Mutating a minibinder against a DUF3768 domain-containing protein

The target is a DUF3768 domain-containing protein from Alphaproteobacteria.

Target sequence: MSGLWELEHVFDAAHCHQCQGTTKLDWVPSQALQNRRVRALNDRFRTKGLGNGTVTLTQGVQEAGQAFILATIYAVRTFSDFSEDNDPWGEHDFGAVEIDGQKVFWKLDYYDPSLEQGSENPANDALTHRVLTIMLASEY

Starting binder sequence: MTPLELLKIARDINQERQANSDKEVGPLIIFAHNGKYHLYDFDKGDEILVFDSLEELKAYVRSQ

The predicted pose of the binder on its target:
Amino acid sequence: MSGLWELEHVFDAAHCHQCQGTTKLDWVPSQALQNRRVRALNDRFRTKGLGNGTVTLTQGVQEAGQAFILATIYAVRTFSDFSEDNDPWGEHDFGAVEIDGQKVFWKLDYYDPSLEQGSENPANDALTHRVLTIMLASEY
Amino acid sequence: MTPLELLKIARDINQERQANSDKEVGPLIIFAHNGKYHLYDFDKGDEILVFDSLEELKAYVRSQ
Repeated sequence: MSGLWELEHVFDAAHCHQCQGTTKLDWVPSQALQNRRVRALNDRFRTKGLGNGTVTLTQGVQEAGQAFILATIYAVRTFSDFSEDNDPWGEHDFGAVEIDGQKVFWKLDYYDPSLEQGSENPANDALTHRVLTIMLASEY
Repeated sequence: MTPLELLKIARDINQERQANSDKEVGPLIIFAHNGKYHLYDFDKGDEILVFDSLEELKAYVRSQ
């Protein structure tokens, strides 16, 4: 399980450090505002395919055949079962679906536009290339 | 070809496709499996096309 998974382990979730101090003299986005901006970009790319990003399928998903792949993409595009338990930051960057008894995970990762390092600001689509990875749970 | 190289190729194909369109277009999903290149179009949504080479896939995309 080396290929597609290597991209997920290279990049840090720098957005967790975007919320700056709350001192009275400067305006900074709250972490909640940053999370909502990221969520909107994530949802737009996952459901409509719009914005800067690429979708990739792991070997296990590819090997399951065209009908499984099509059903899985549809399920990922229509997924809405987010909760505090499975999405504590509210970014809509990870989820699980079940297709034909197979548990499938999907995950968004944020890269710079050249795909060489993590995004400087995932809330800014011009500075970000999103990679949506769809994988079997056994491959995670 | 590495997964990262293919991902960069897919990015480039999708950027060219968007640049040649008057509308915002969804991405093409491109993956290599068993020596062939597979393509899914987010905007069409109902089939996966298979090509013997990346060059044939690129030619198809440009013809659309």

However plausible they look, the structures and binding effects described here are computed, not measured.

Step 1. Gly26→Val + Tyr40→Met gives a predicted loss against the starting design, which remains the baseline. On the binder's second strand, Met40 lies against target Leu70 and Ile73, as the tyrosine does. Loop position 26 only grazes target Lys48, Gly49 and Leu50 with either residue, while binder Phe42 picks up target Arg46 and Ile73. These contacts do not explain the loss. Removing a broad aromatic ring or restricting a flexible glycine could each be costly.

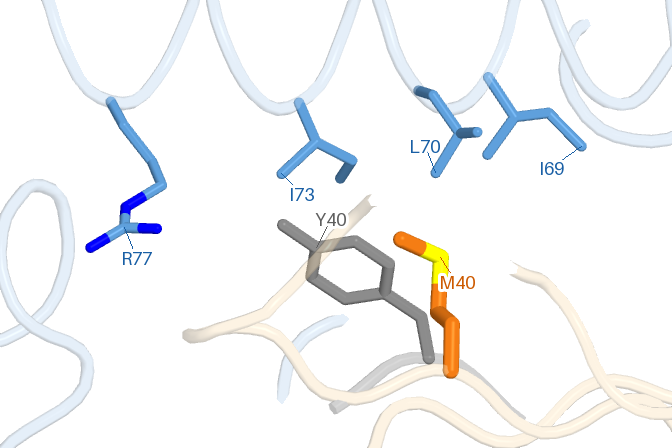
Tyr40→Met, with the old side chain in gray, the new one in orange, and target Ile69, Leu70, Ile73 and Arg77 in blue. Only one of the repeated predictions is pictured each time, with dashes for its possible hydrogen bonds; the text counts only contacts that most of the models share.

Step 2. His33→Phe is computed to be favorable and enters the baseline. This position on the binder's first strand rests against target Gln62 and Glu63, both in a helix, before and after the mutation. A polar ring gives way to a somewhat larger nonpolar one, but it finds no new partner, so the contacts offer no clear reason for the gain.

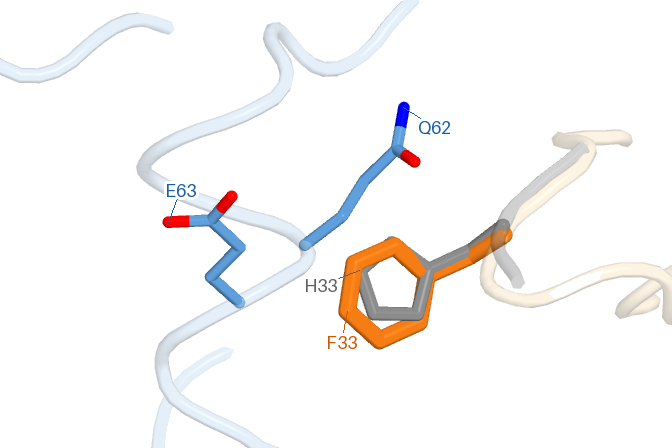
His33→Phe beside target Gln62 and Glu63.

Step 3. Glu24→Pro + Pro27→Val brings a large predicted gain, and both loop mutations are carried forward with Phe33. Binder Pro24 gives up the glutamate's salt bridge to target Arg44 but stays against Leu50. Binder Val27 keeps the proline's contacts with target Phe45 and Gly49 and adds a hydrogen bond from its own backbone to that of Gly49. Binder Phe42 also comes to rest on target Thr47. Proline has no backbone NH to donate, so restoring one at position 27 is a plausible source of the gain, although this step alone cannot divide the credit.

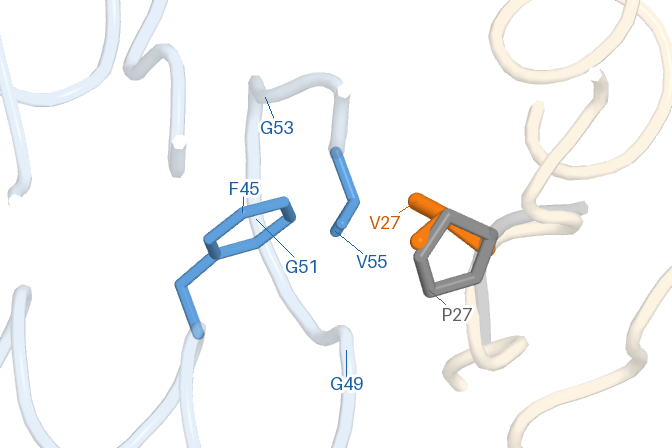
Pro27→Val among target Phe45, Gly49, Gly51, Gly53 and Val55.

Step 4. Asp46→Ser leaves predicted binding about where it is, and the baseline keeps Asp46. Either residue in this binder loop only brushes target Leu70. With so little contact, the negative charge seems to be neither an asset nor a burden.

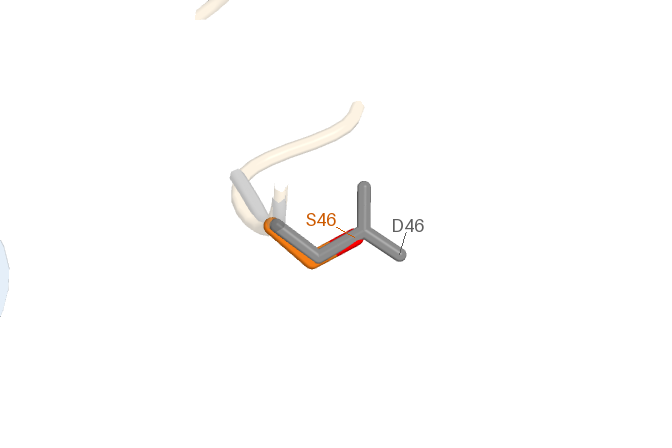
Asp46→Ser, with no target residue near enough to be drawn.

Step 5. Phe42→Tyr is computed to be neutral and is not adopted. In the baseline, this binder loop residue lies against target Thr47, Lys48, Gly49, Val55 and Arg77, and its backbone hydrogen-bonds to Arg77. Tyrosine preserves most of that, trading Val55 for contact with target Arg46 and a hydrogen bond to the Arg46 backbone. The new bond may only repay the lost nonpolar contact and the cost of taking a hydroxyl out of water.

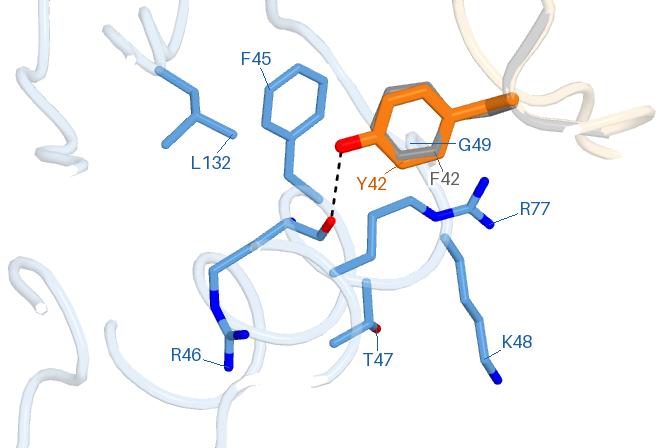
Phe42→Tyr with target Phe45, Arg46, Thr47, Lys48, Gly49 and Arg77.

Step 6. Val27→Phe + Ile48→Leu produces a large predicted loss, so the baseline stands. Binder Phe27 retains the backbone bond to target Gly49 and extends beyond Phe45 to Gly53, Thr54 and Val55. In another binder loop, Leu48 keeps target Gln66, Ile69 and Leu70 and adds a backbone hydrogen bond to Gln66. Meanwhile the binder's first helix loses ground: Leu7 parts from target Leu115 and Val131, and Lys8 from Leu115. One reading is that the bulky ring wedges in near target Thr54, where binder Leu7 also sits, and displaces the helix.

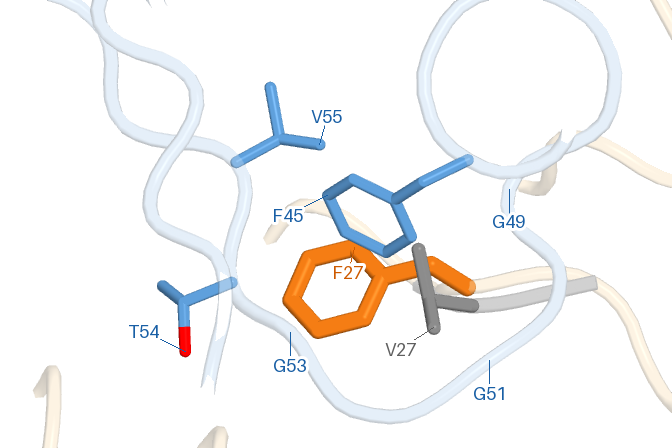
Val27→Phe among target Phe45, Gly49, Gly53, Thr54 and Val55.

Step 7. Phe33→Arg makes no appreciable difference to the prediction, and Phe33 stays. The arginine lies along target Gln62 and Glu63 just as the ring does, with no salt bridge to Glu63 despite their opposite charges. This binder position apparently does not require an aromatic side chain.

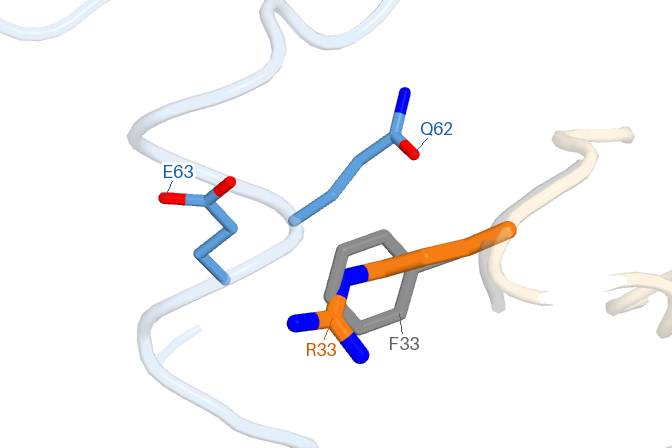
Phe33→Arg beside target Gln62 and Glu63.

Step 8. His38→Asp comes out level with the baseline in predicted binding and is set aside. The histidine, on the binder's second strand, has only a glancing contact with target Gln66, and the aspartate has no lasting contact with the target at all. Losing so marginal a touch appears to cost little.

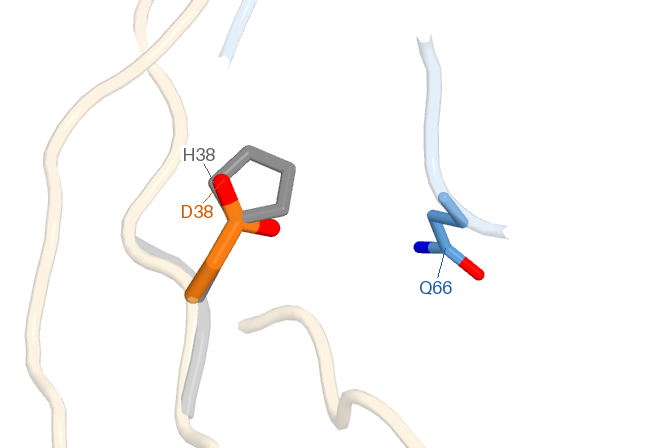
His38→Asp near target Gln66.

Step 9. His38→Phe yields neither a predicted gain nor a loss, so the binder keeps His38. The phenyl ring skims target Gln66 as lightly as the histidine does. Since an acid and a nonpolar ring give the same result, position 38 probably lies too far toward the edge of the interface for its chemistry to count.

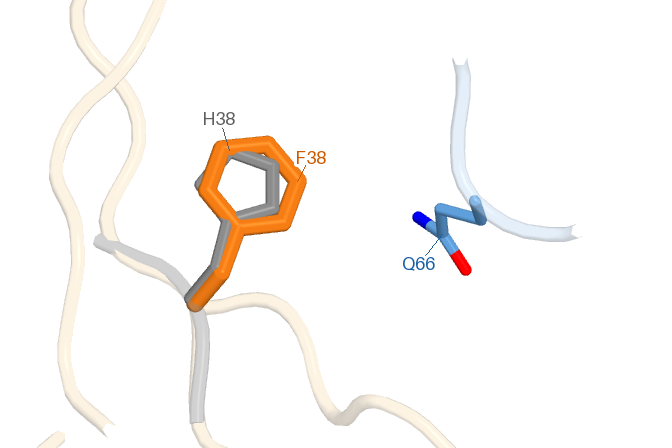
His38→Phe near target Gln66.

Step 10. Phe42→Glu + Ile48→Gln is computed to be strongly unfavorable and is discarded. Binder Glu42 forms a salt bridge with target Arg77, but loses the backbone bond to it and the ring's contacts with Thr47, Lys48, Gly49 and Val55. Binder Gln48 holds on to target Gln66 while letting go of Ile69 and Leu70. The baseline's hydrogen bond between binder Tyr40 and target Arg77 also disappears. The charge pair seems a poor substitute for so much packing, though the share due to each mutation is unknown.

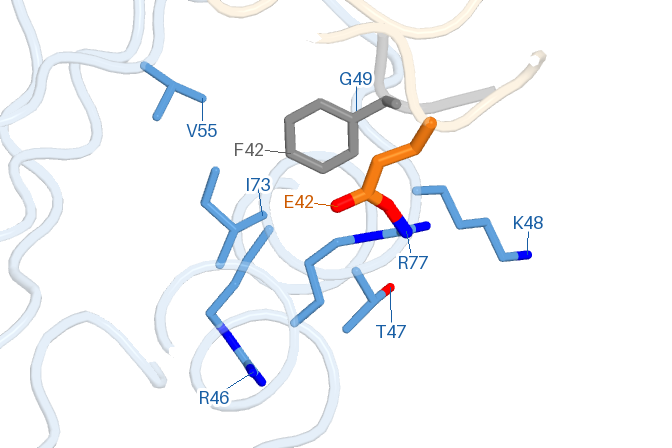
Phe42→Glu with target Thr47, Lys48, Gly49, Val55, Ile73 and Arg77.

Step 11. Glu47→Asn has essentially no computed effect, and the baseline is unchanged. The glutamate in this binder loop grazes target Leu70, and the asparagine grazes both Leu70 and Gln66. As at neighboring position 46, removing a charge from the fringe of the interface seems to matter little.

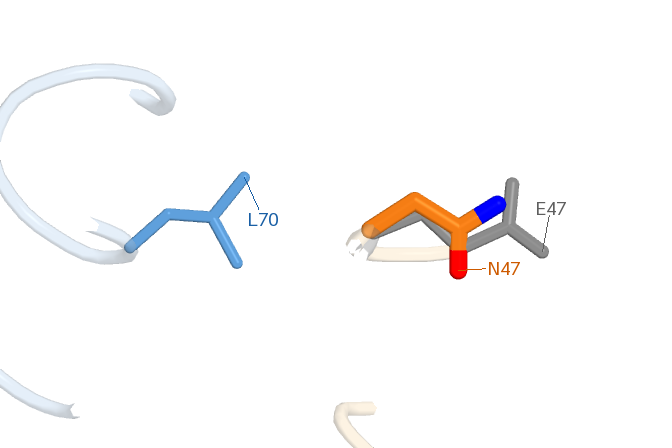
Glu47→Asn near target Leu70.

Step 12. Ala32→Ile + Phe33→His is predicted to be neutral, and neither first-strand mutation is kept. Despite its bulk, binder Ile32 makes only the faint contact with target Gln62 that alanine makes. Binder His33 stays against target Glu63 but no longer rests on Gln62. Undoing step 2 might be expected to hurt. Either Ile32 compensates or the advantage of Phe33 has faded in the present baseline, and the contacts do not settle which.

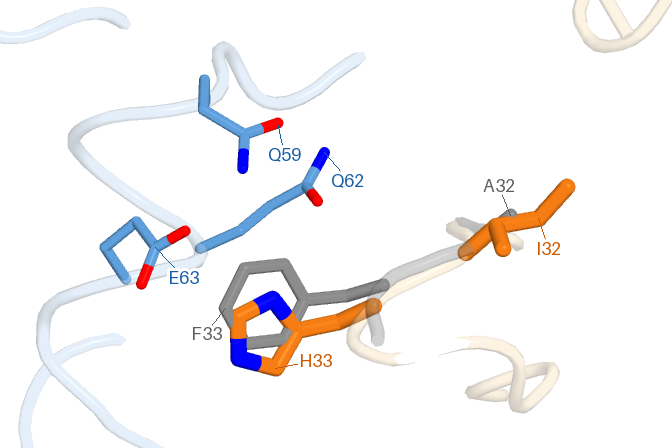
Ala32→Ile + Phe33→His with target Gln59, Gln62 and Glu63.

Step 13. Ile48→Leu leaves the prediction about the same, and Ile48 is retained. Both isomers sit against target Gln66, Ile69 and Leu70, so this patch of helix appears to accept either branching pattern in an aliphatic side chain. Because the mutation is tolerated alone, the large loss in step 6 points to binder Phe27, by itself or in combination with Leu48.

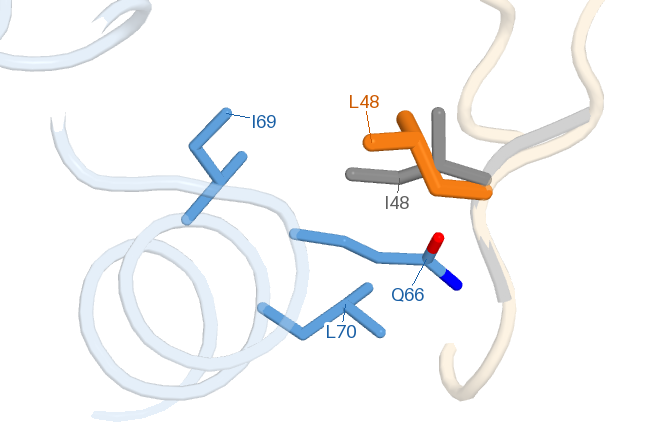
Ile48→Leu against target Gln66, Ile69 and Leu70.

Step 14. Pro24→Glu + Phe33→His is computed to be on a par with the baseline and does not replace it. Binder Glu24 recovers the salt bridge to target Arg44 and leaves Leu50, while binder His33 keeps target Gln62 and Glu63. This variant differs from the starting design only by Pro27→Val, yet it matches a baseline that is far ahead of the start. Val27 therefore appears sufficient for most of the predicted gain.

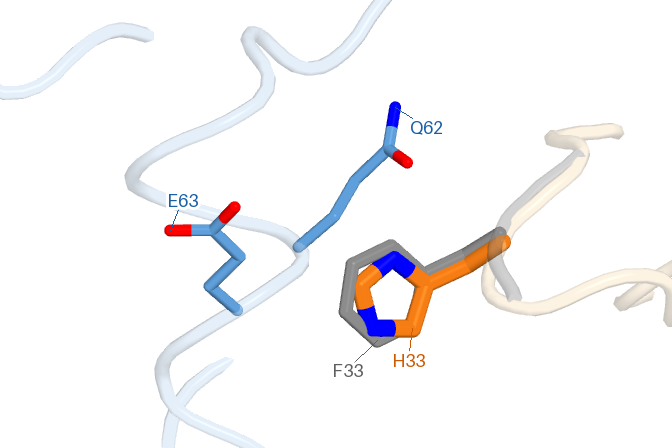
Phe33→His beside target Gln62 and Glu63.

Step 15. With Phe33→Gln + Ile48→Leu, predicted binding holds steady, and so does the baseline. Binder Gln33 lies on target Gln62 and hydrogen-bonds to its backbone but loses Glu63. Binder Leu48 covers target Gln66 and Ile69, this time without Leu70. As in step 5, a new hydrogen bond arrives alongside lost packing, and the two may cancel.

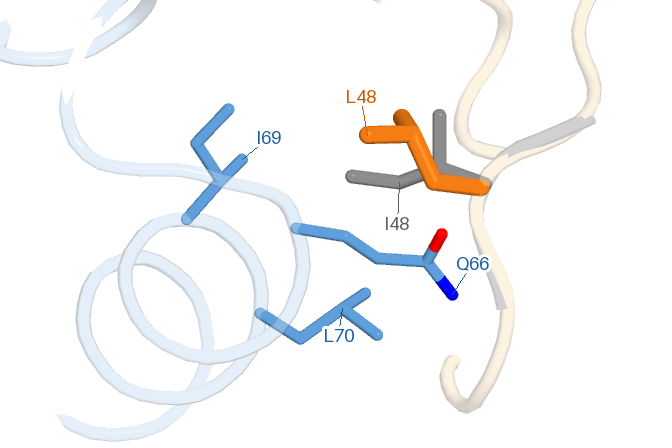
Ile48→Leu shown with target Gln66, Ile69 and Leu70.

Step 16. Leu7→Ile registers no clear predicted change and is not carried forward. From the binder's first helix, leucine reaches target Thr54, Leu115 and Val131, whereas isoleucine meets Thr54 and Thr56. The new contact may offset those given up. The result also suggests that the lost Leu7 contacts are not, alone, enough to explain step 6.

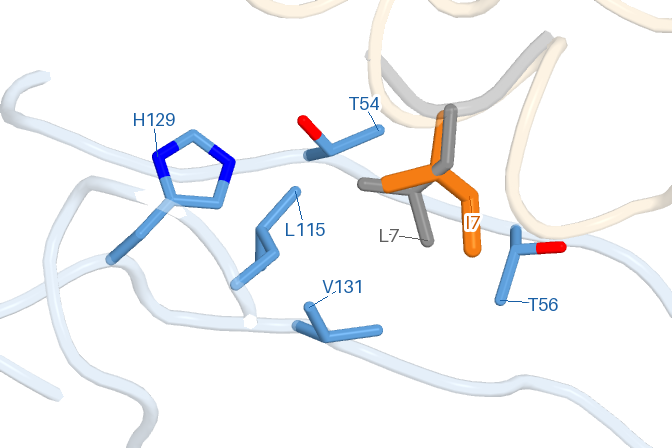
Leu7→Ile among target Thr54, Thr56, Leu115, His129 and Val131.

Step 17. Gly26→Thr + Val27→Gln is computed to be unfavorable, so Gly26 and Val27 remain. Binder Thr26 settles on target Leu50, which binder Pro24 now loses. Binder Gln27 keeps target Phe45 and the backbone bond to Gly49, and adds a hydrogen bond to the backbone of Gly51, but no longer packs against Gly49. Binder Ile29 also separates from target Ile73. A long polar side chain may fit position 27 poorly, or the loop may need its glycine, which is also replaced in step 1. The two causes cannot be separated here.

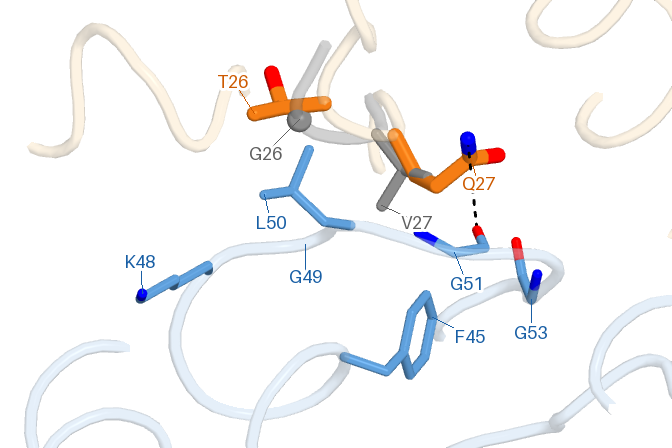
Gly26→Thr + Val27→Gln with target Phe45, Lys48, Gly49, Leu50, Gly51 and Gly53.

Step 18. Ile29→Met is neutral in the prediction, and the baseline keeps Ile29. On the binder's first strand, methionine maintains the contacts with target Val55 and Ile73 and stretches to Leu57, while binder Phe42 slips off target Thr47. This nonpolar patch seems to take either hydrophobic side chain, with no net reward for the longer reach.

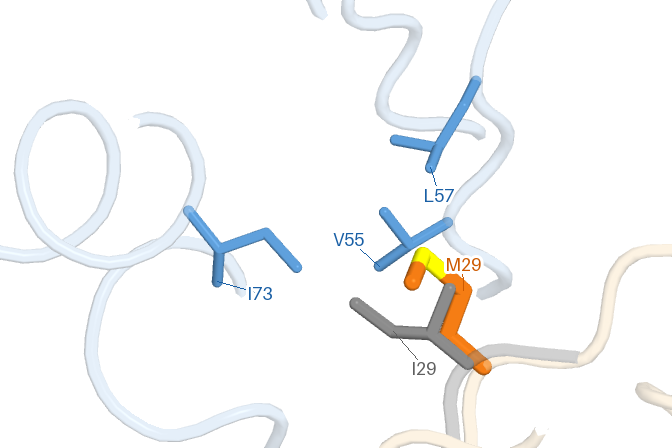
Ile29→Met against target Val55, Leu57 and Ile73.

The best design overall is the baseline set in step 3. It carries Glu24→Pro + Pro27→Val + His33→Phe, shows a large predicted gain over the start, and has a confidently modelled interface.

Final binder sequence: MTPLELLKIARDINQERQANSDKPVGVLIIFAFNGKYHLYDFDKGDEILVFDSLEELKAYVRSQ

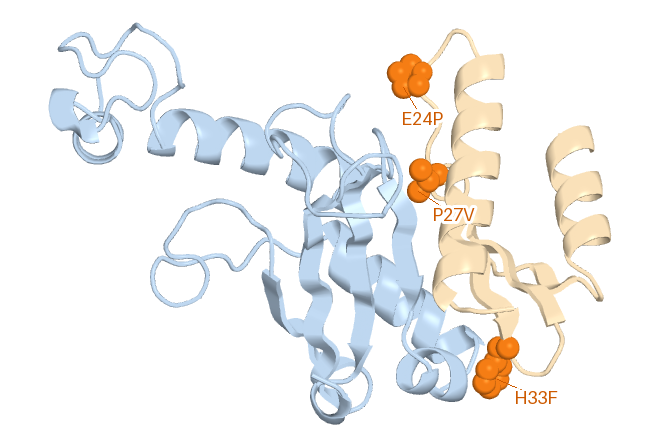
The whole final complex, with the target in pale blue, the binder in pale orange, and the mutated binder side chains Pro24, Val27 and Phe33 as orange spheres.

For this target, the predictions most clearly favor a compact nonpolar residue at binder position 27, able to rest on target Phe45 and Gly49 while offering a backbone NH to Gly49. Valine does both, and proline cannot donate the bond. The bond alone seems insufficient, since the variants with phenylalanine or glutamine keep it and still show predicted losses.

The predictions also favor keeping broad hydrophobic coverage. Binder Ile29, Phe31 and Tyr40 together cover target Val55, Leu57, Ile69, Leu70 and Ile73, with methionine an acceptable alternative at 29 and Phe31 untested. An aromatic ring, phenylalanine or tyrosine, suits binder position 42, between target Arg77 and the stretch from Thr47 to Gly49. Isoleucine or leucine suits binder position 48, against the target helix bearing Gln66 and Ile69. On the binder's first helix, Leu7, Lys8 and Arg11 gather around target Leu115, with Arg11 hydrogen-bonding to the backbone of target Pro113.

Binder positions 38, 46 and 47 tolerate the changes tried, as do 24, 32 and 33 once Val27 is present. The predictions argue against a bulky ring at 27 and against making 42 and 48 polar together. Replacing Gly26 or Tyr40 calls for caution, although that evidence comes only from paired mutations. No variant that introduces a side chain with a new hydrogen bond or salt bridge gives a predicted gain, so close nonpolar fit and the backbone bond to target Gly49 are the features to preserve.